The nanobody covered a mostly helical face of a DUF2087 domain-containing protein from Actinomycetota, where hydrophobic side chains lay among charged residues and flanking loops. Structures and binding outcomes alike were computed, not measured.

Target sequence: MDGLRGFVSDGRLLRLPARQSKRRVVLAHLALSFEPGRRFPEKEVDVVLRAWCAGGETDHVAVRRHLVDEGLLSRADGVYWRSGGWVDVLG

Starting nanobody: EVQLVESGGGQVETGGSLRLSCQASGSISYLHAMAWFRQRPGKEREFVATILRDGNDITYGSSVKGRFTISRDNAKSTVYLQMNSLKPEDTAVYYCYAQRGPSKSWGQGTQVTVSS

Co-folded model of the target and the binder:
Amino acid sequence: MDGLRGFVSDGRLLRLPARQSKRRVVLAHLALSFEPGRRFPEKEVDVVLRAWCAGGETDHVAVRRHLVDEGLLSRADGVYWRSGGWVDVLG
Amino acid sequence: EVQLVESGGGQVETGGSLRLSCQASGSISYLHAMAWFRQRPGKEREFVATILRDGNDITYGSSVKGRFTISRDNAKSTVYLQMNSLKPEDTAVYYCYAQRGPSKSWGQGTQVTVSS
Repeated sequence: MDGLRGFVSDGRLLRLPARQSKRRVVLAHLALSFEPGRRFPEKEVDVVLRAWCAGGETDHVAVRRHLVDEGLLSRADGVYWRSGGWVDVLG
Repeated sequence: EVQLVESGGGQVETGGSLRLSCQASGSISYLHAMAWFRQRPGKEREFVATILRDGNDITYGSSVKGRFTISRDNAKSTVYLQMNSLKPEDTAVYYCYAQRGPSKSWGQGTQVTVSS
């Protein structure tokens, strides 16, 4: 909860922390928008993240990249899912 | 939470127009985004259009850009999709979507069929 102060307010991402440990906490919070066990086409991921990023300092494409780089989402062939859940990755 | 009901689907000839409506069960003025998605037969659900809370941040899928227009009326708690120059490839079930933070809601869908 306190790790979000200054970065998330009212369902909006104001900015990402520069420090990786704080940034991961914020990104983990955003990842809650993606239900485990479900597949998300990239454009659906972008709808979710554009809503989070609107009016803030961070572009949604950067957030999407960070979510993958931090291991919170996995991707293959334009399809995303929550990491650690079992999904069909044959795509 | 917010419930969404789509209407306005039906059958139309190629080149025709339809207007879809999505009625929300409560105020939409504080939802962060509303959007339309569609699912064509045998295909994955795909993005059509989104409109963010400020009403001027609008994005379209590449296959519908220039033909479809999303709009919202906060007083009526309704989002619209005006579909012009319809093609058989637009045949799909169209779903309304709403988002506030991590919370997401989907409508049940309305069928659009575009005949040759």

Residues are numbered sequentially along each chain, not by an antibody scheme.

The first variant carried Thr50Met in CDR2, where threonine only grazed the target's Val47. Computationally, it bound more favorably than the starting design and became the running best. Methionine lay against the target's Val47 and Arg50, while binder Leu52 left target Ala51. The longer, flexible side chain probably filled space that threonine could not reach.

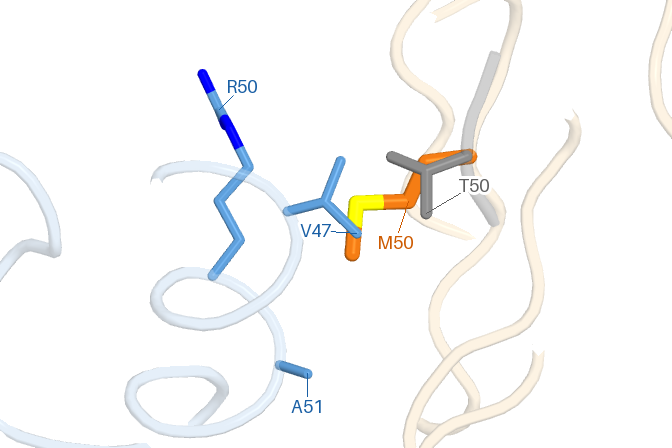
Thr50Met near target Val47, Arg50 and Ala51, with the old side chain gray, the new one orange and target residues blue. In every panel, a dashed line is a polar contact in that particular model; the text goes by what most predictions agree on, which may be fewer bonds.

Ala35Thr in CDR1 came with Arg100Glu in CDR3. The alanine had brushed target Val47, and the arginine had formed a salt bridge with target Asp10. Predicted engagement fell far below the running best, and the pair was dropped. No reliable pose emerged. Glutamate facing aspartate could have turned attraction into repulsion, but crowding by threonine was also possible.

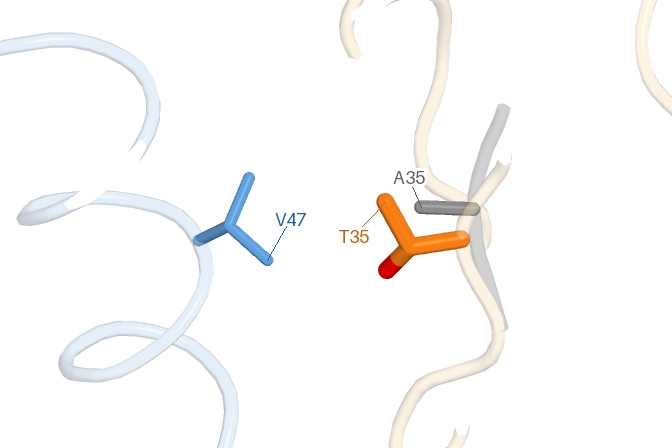
Ala35Thr beside target Val47.

Next came His32Asn in CDR1 and Ser103Thr in CDR3. Histidine had hydrogen-bonded to the target's Asp10 backbone and rested against Gly11 and Arg12; serine had no lasting contact. Predicted binding went up, and both edits were kept. Asn32 met target Ala51 instead, binder Arg100 settled against Asp10, and Thr103 stayed clear of the target. The smaller residue at 32 may have eased the fit, though neither edit was tested alone.

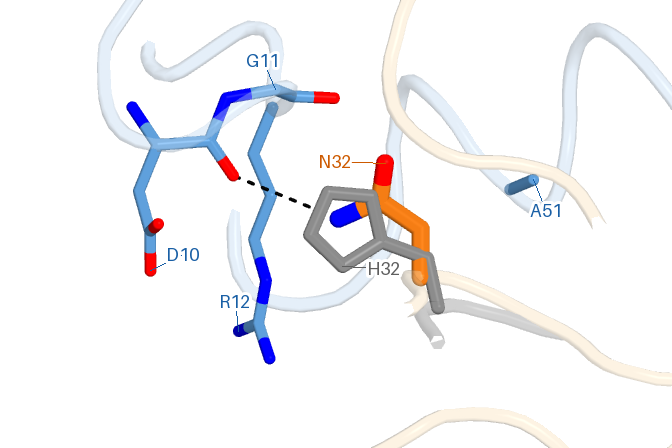
His32Asn with target Asp10, Gly11, Arg12 and Ala51.

Gln99Val and Pro102Tyr both altered CDR3. Glutamine had touched target Val48 and Ala51, hydrogen-bonding to the Val48 backbone, and proline had leaned on target Trp52. The pair hurt modelled binding and was set aside. Tyr102 added target His29 and Leu32, with a hydrogen bond to the histidine, but Val99 could not make glutamine's bond, and binder Arg100 lost Asp10. Those polar losses may have outweighed the gains.

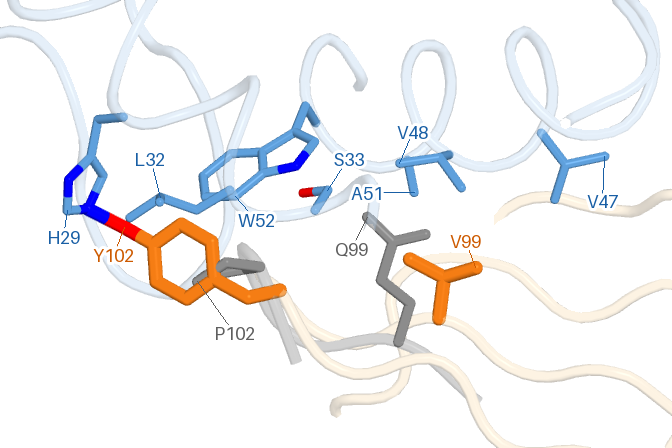
Pro102Tyr and Gln99Val with target His29, Leu32, Ser33, Val47, Val48, Ala51 and Trp52.

Tyr97Arg replaced a CDR3 ring that sat against target Val47. Predicted recognition was far poorer than in the running best, so tyrosine stayed. Arginine only skimmed target Val47 and Val48, binder Arg45 lost its salt bridge to target Glu44, and binder Met50 left target Ala51. A charged group was probably a poor substitute for an aromatic ring over this hydrophobic patch.

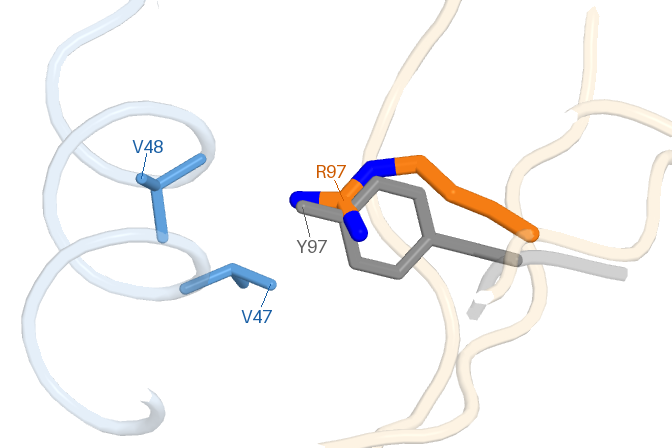
Tyr97Arg facing target Val47 and Val48.

Lys104Ile removed a CDR3 lysine that hydrogen-bonded to the target's Ser33 backbone and paired with Glu35, close to the like-charged Arg38. Computationally, this variant bound comparably to the running best and was not retained. Isoleucine nestled against target Ser33 and Val48, and binder Asn32 and Pro102 gained hydrogen bonds. These contacts, with relief from Arg38, plausibly offset the lysine's lost interactions.

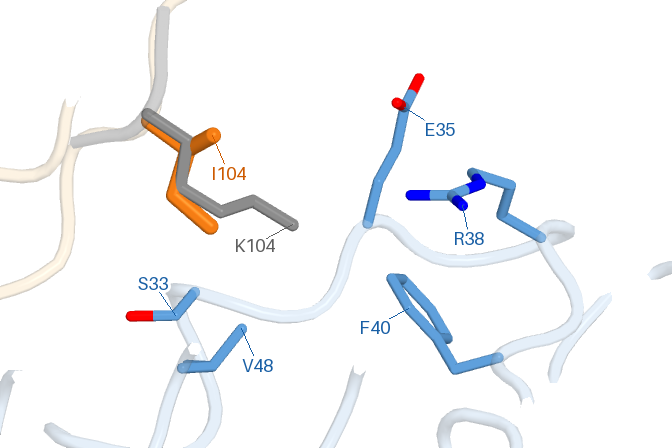
Lys104Ile among target Ser33, Glu35, Arg38, Phe40 and Val48.

In CDR2, Leu52Arg accompanied Thr59Glu. Leucine had touched target Ala54, and threonine had only just reached target Arg50. The computed effect on engagement was a large reduction, and neither edit was kept. Glu59 formed a salt bridge with Arg50, while Arg52 hydrogen-bonded to that residue's backbone but brought a positive charge close to it. Repulsion, along with loosened contacts at binder Met50 and Arg100, may have overwhelmed the new bonds.

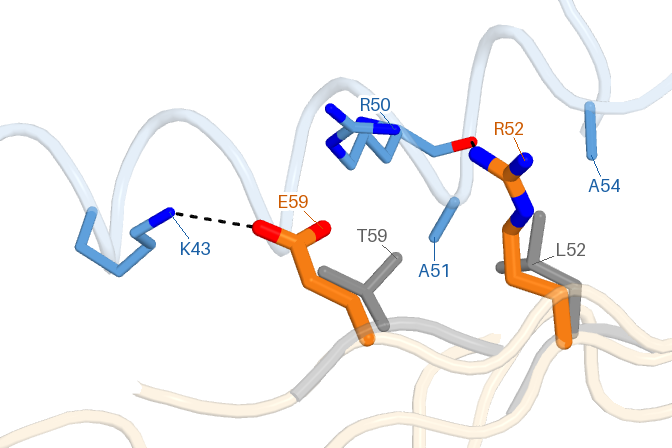
Leu52Arg and Thr59Glu with target Lys43, Arg50, Ala51 and Ala54.

Pro102Ile and Lys104Pro changed the CDR3 residues contacting, respectively, the target's Trp52 and its Ser33 and Glu35. Predicted binding dropped steeply, leaving the running best unchanged. Ile102 reached target His29, Leu32 and Trp52, but Pro104 made no stable contact, and binder Gln99 lost its bond to the Val48 backbone. Since lysine had proved replaceable, proline's backbone constraint was a plausible culprit, though it was not isolated.

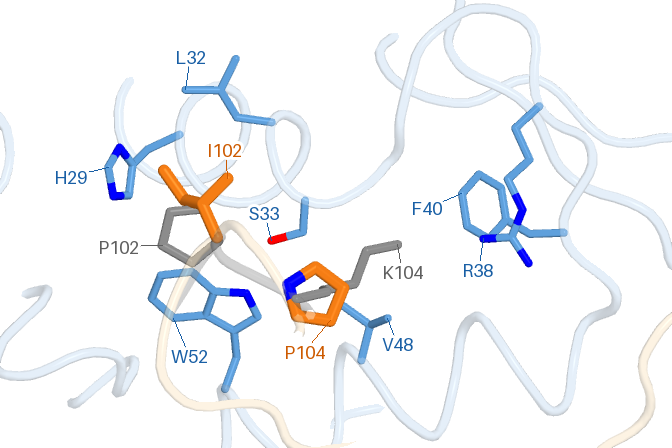
Pro102Ile and Lys104Pro with target His29, Leu32, Ser33, Arg38, Phe40, Val48 and Trp52.

Asp54Ser removed a CDR2 salt bridge to target Arg12, and Pro102Leu in the same variant replaced the proline on target Trp52. Together they helped modelled binding and became part of the running best. Ser54 had no steady partner, whereas Leu102 spread across target His29, Leu32, Ser33 and Trp52, and binder Asp57 gained a salt bridge to target Arg50. Broader hydrophobic coverage was a likely benefit, although the credit belonged to the pair.

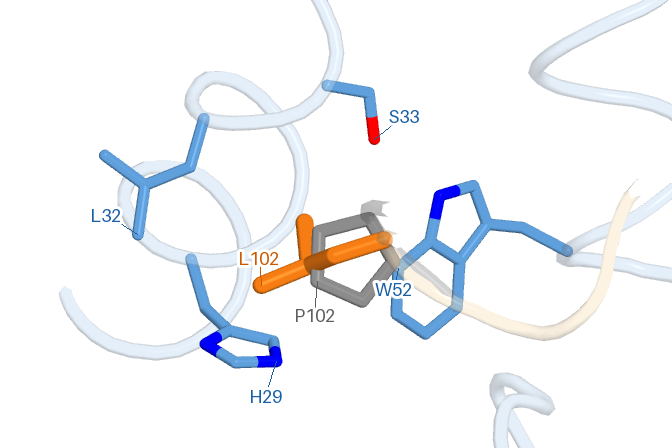
Pro102Leu with target His29, Leu32, Ser33 and Trp52.

Leu52Tyr and Tyr97Ser replaced residues resting on target Arg50 and Val47, respectively. Predicted recognition was much poorer than in the running best, and the variant was discarded. It could not be placed on the target with confidence. Serine would have left Val47 less covered, and the larger residue at 52 may have fitted poorly.

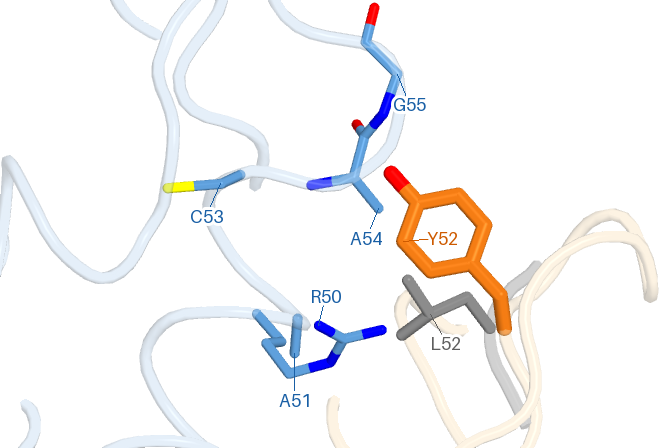
Leu52Tyr, laid onto the earlier design's pose, near target Arg50, Ala51, Cys53, Ala54 and Gly55.

Leu52Val shortened the side chain on target Arg50, while Gly101Phe replaced a CDR3 glycine that shared a backbone hydrogen bond with target Gly11. Computationally, the variant bound far less favorably than the running best and went no further. Val52 touched target Ala54 instead. Phe101 lay against target Asp10 and Gly11 without the backbone bond, and binder Asn32 moved from Ala51 toward that loop. Such a close backbone approach may have needed glycine, though valine could also have contributed.

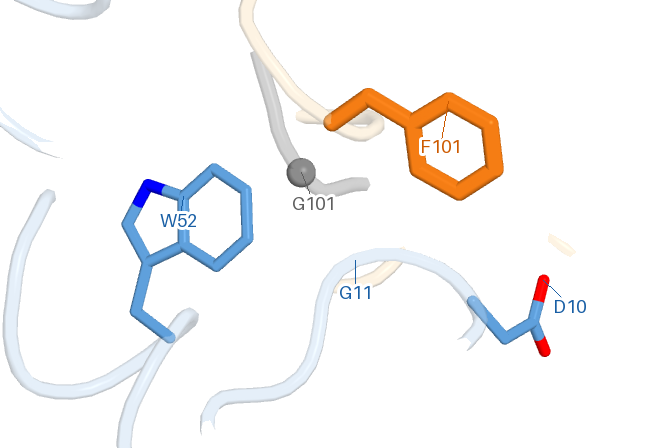
Gly101Phe near target Asp10, Gly11 and Trp52.

Asp57Asn and Thr59Ser altered CDR2 partners of target Arg50, held by a salt bridge and a hydrogen bond, respectively. Predicted engagement was comparable to the running best, which stood. Asn57 lost steady contact, Ser59 hardly reached the arginine, and binder Leu52 picked up target Ala54. The lost bonds apparently contributed little, perhaps because water competed for them.

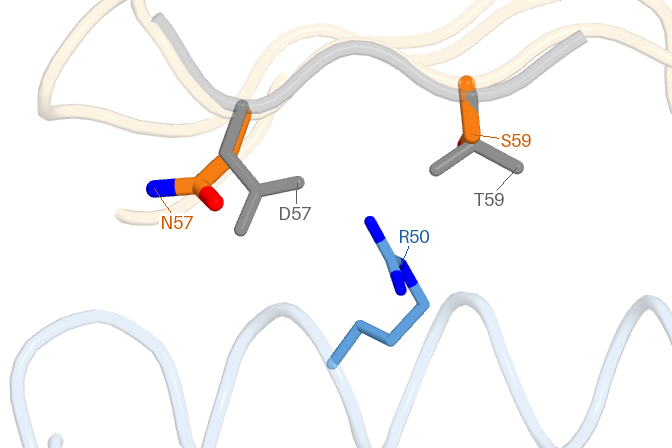
Thr59Ser and Asp57Asn around target Arg50.

Asp57Asn was then tried alone, neutralizing the aspartate paired with target Arg50. Predicted binding stayed about level, and aspartate was retained. Asparagine again found no lasting partner, supporting the inference that this salt bridge was dispensable.

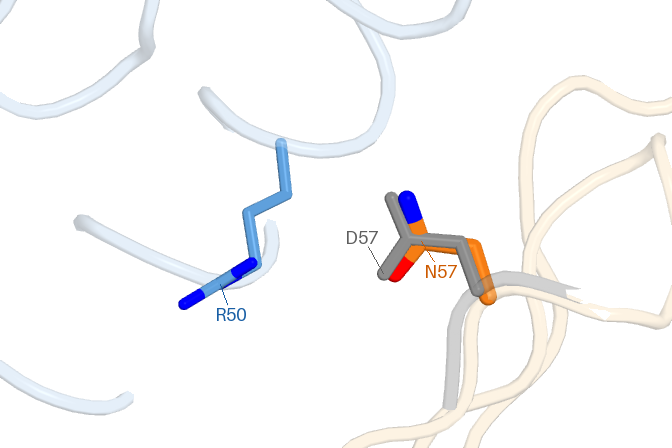
Asp57Asn beside target Arg50.

Leu52Phe put a ring in place of the leucine against target Arg50. This hurt computed binding and was not adopted. Phenylalanine touched target Arg50, Ala51 and Ala54, so lost contact did not explain the decline. Together with the other substitutions here, it suggested a preference for leucine's particular shape.

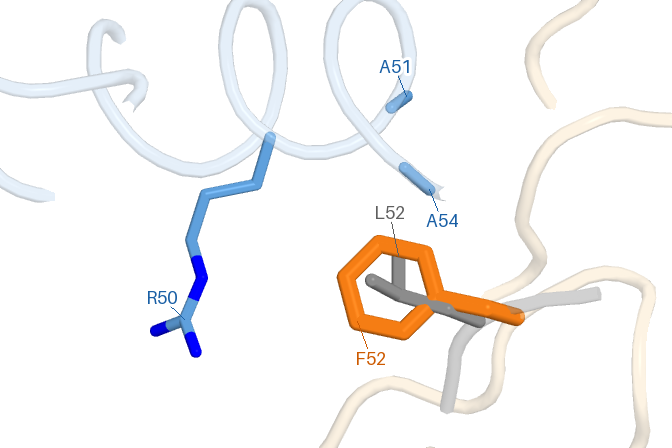
Leu52Phe with target Arg50, Ala51 and Ala54.

Asn32Gln lengthened the CDR1 amide touching target Ala51. Predicted recognition roughly equalled that of the running best, so asparagine remained. Glutamine kept Ala51 and reached target Arg12, while binder Arg53 no longer sat near that like charge. Either amide apparently suited the site.

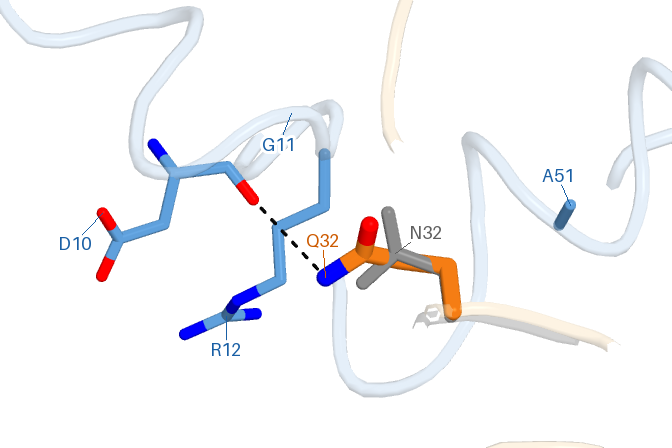
Asn32Gln with target Asp10, Gly11, Arg12 and Ala51.

Thr59Tyr was combined with Leu102Arg. Threonine had hydrogen-bonded to target Arg50, and leucine had covered target His29, Leu32, Ser33 and Trp52. Computationally, the variant bound comparably to the running best and was not carried forward. Tyr59 kept a hydrogen bond and lay along Arg50, while binder Asp57 lost its salt bridge. Arg102 retained all of leucine's partners but Ser33, perhaps through its aliphatic stem, although opposing effects of the edits could have cancelled.

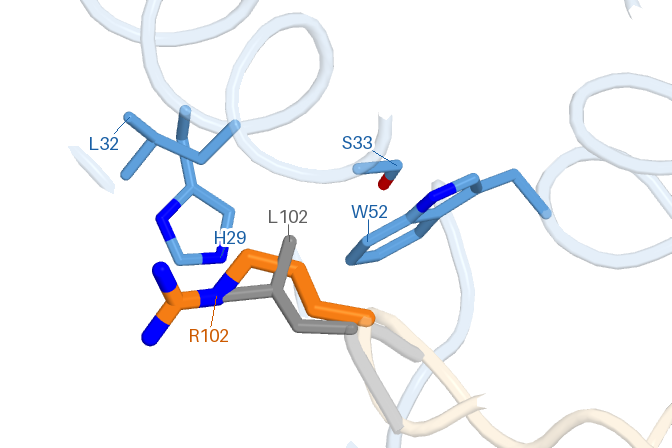
Leu102Arg with target His29, Leu32, Ser33 and Trp52.

The best design overall combined His32Asn, Thr50Met, Asp54Ser, Pro102Leu and Ser103Thr. It was predicted to bind far better than the start, with a confidently modelled interface.

Final nanobody: EVQLVESGGGQVETGGSLRLSCQASGSISYLNAMAWFRQRPGKEREFVAMILRSGNDITYGSSVKGRFTISRDNAKSTVYLQMNSLKPEDTAVYYCYAQRGLTKSWGQGTQVTVSS

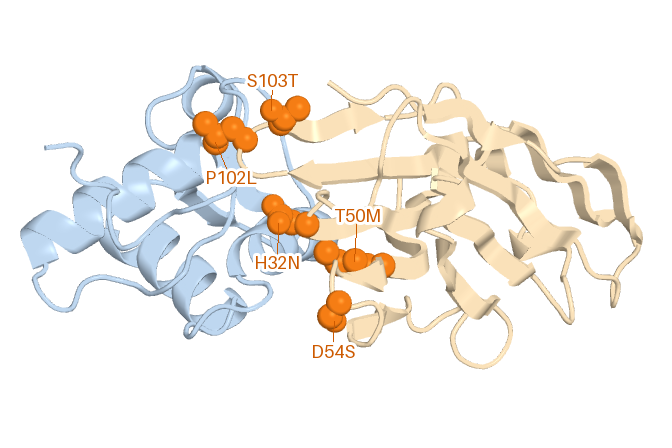
The final complex, with the target pale blue, the binder pale orange and side chains that differ from the start as orange spheres.

Overall, the predictions favored hydrophobic coverage of the target's helix around Val47 and Ala51, especially by binder Met50 and Tyr97, alongside the untested framework residues Phe37 and Phe47. They preferred leucine at binder position 52 and accepted either amide at 32. Leucine at 102 suited the target's His29, Leu32 and Trp52 patch, though covering it did not guarantee a gain. The best design also kept binder Gln99, Arg100 and Gly101 for polar contacts with target Val48, Asp10 and Gly11, respectively, but these were only changed in paired edits. Salt bridges from binder positions 54, 57 and 104 appeared negotiable. The clearest edits to avoid were arginine at 97 and phenylalanine at 52, with more tentative warnings against other replacements at those positions, an acid at 100, bulk at 101 and proline at 104.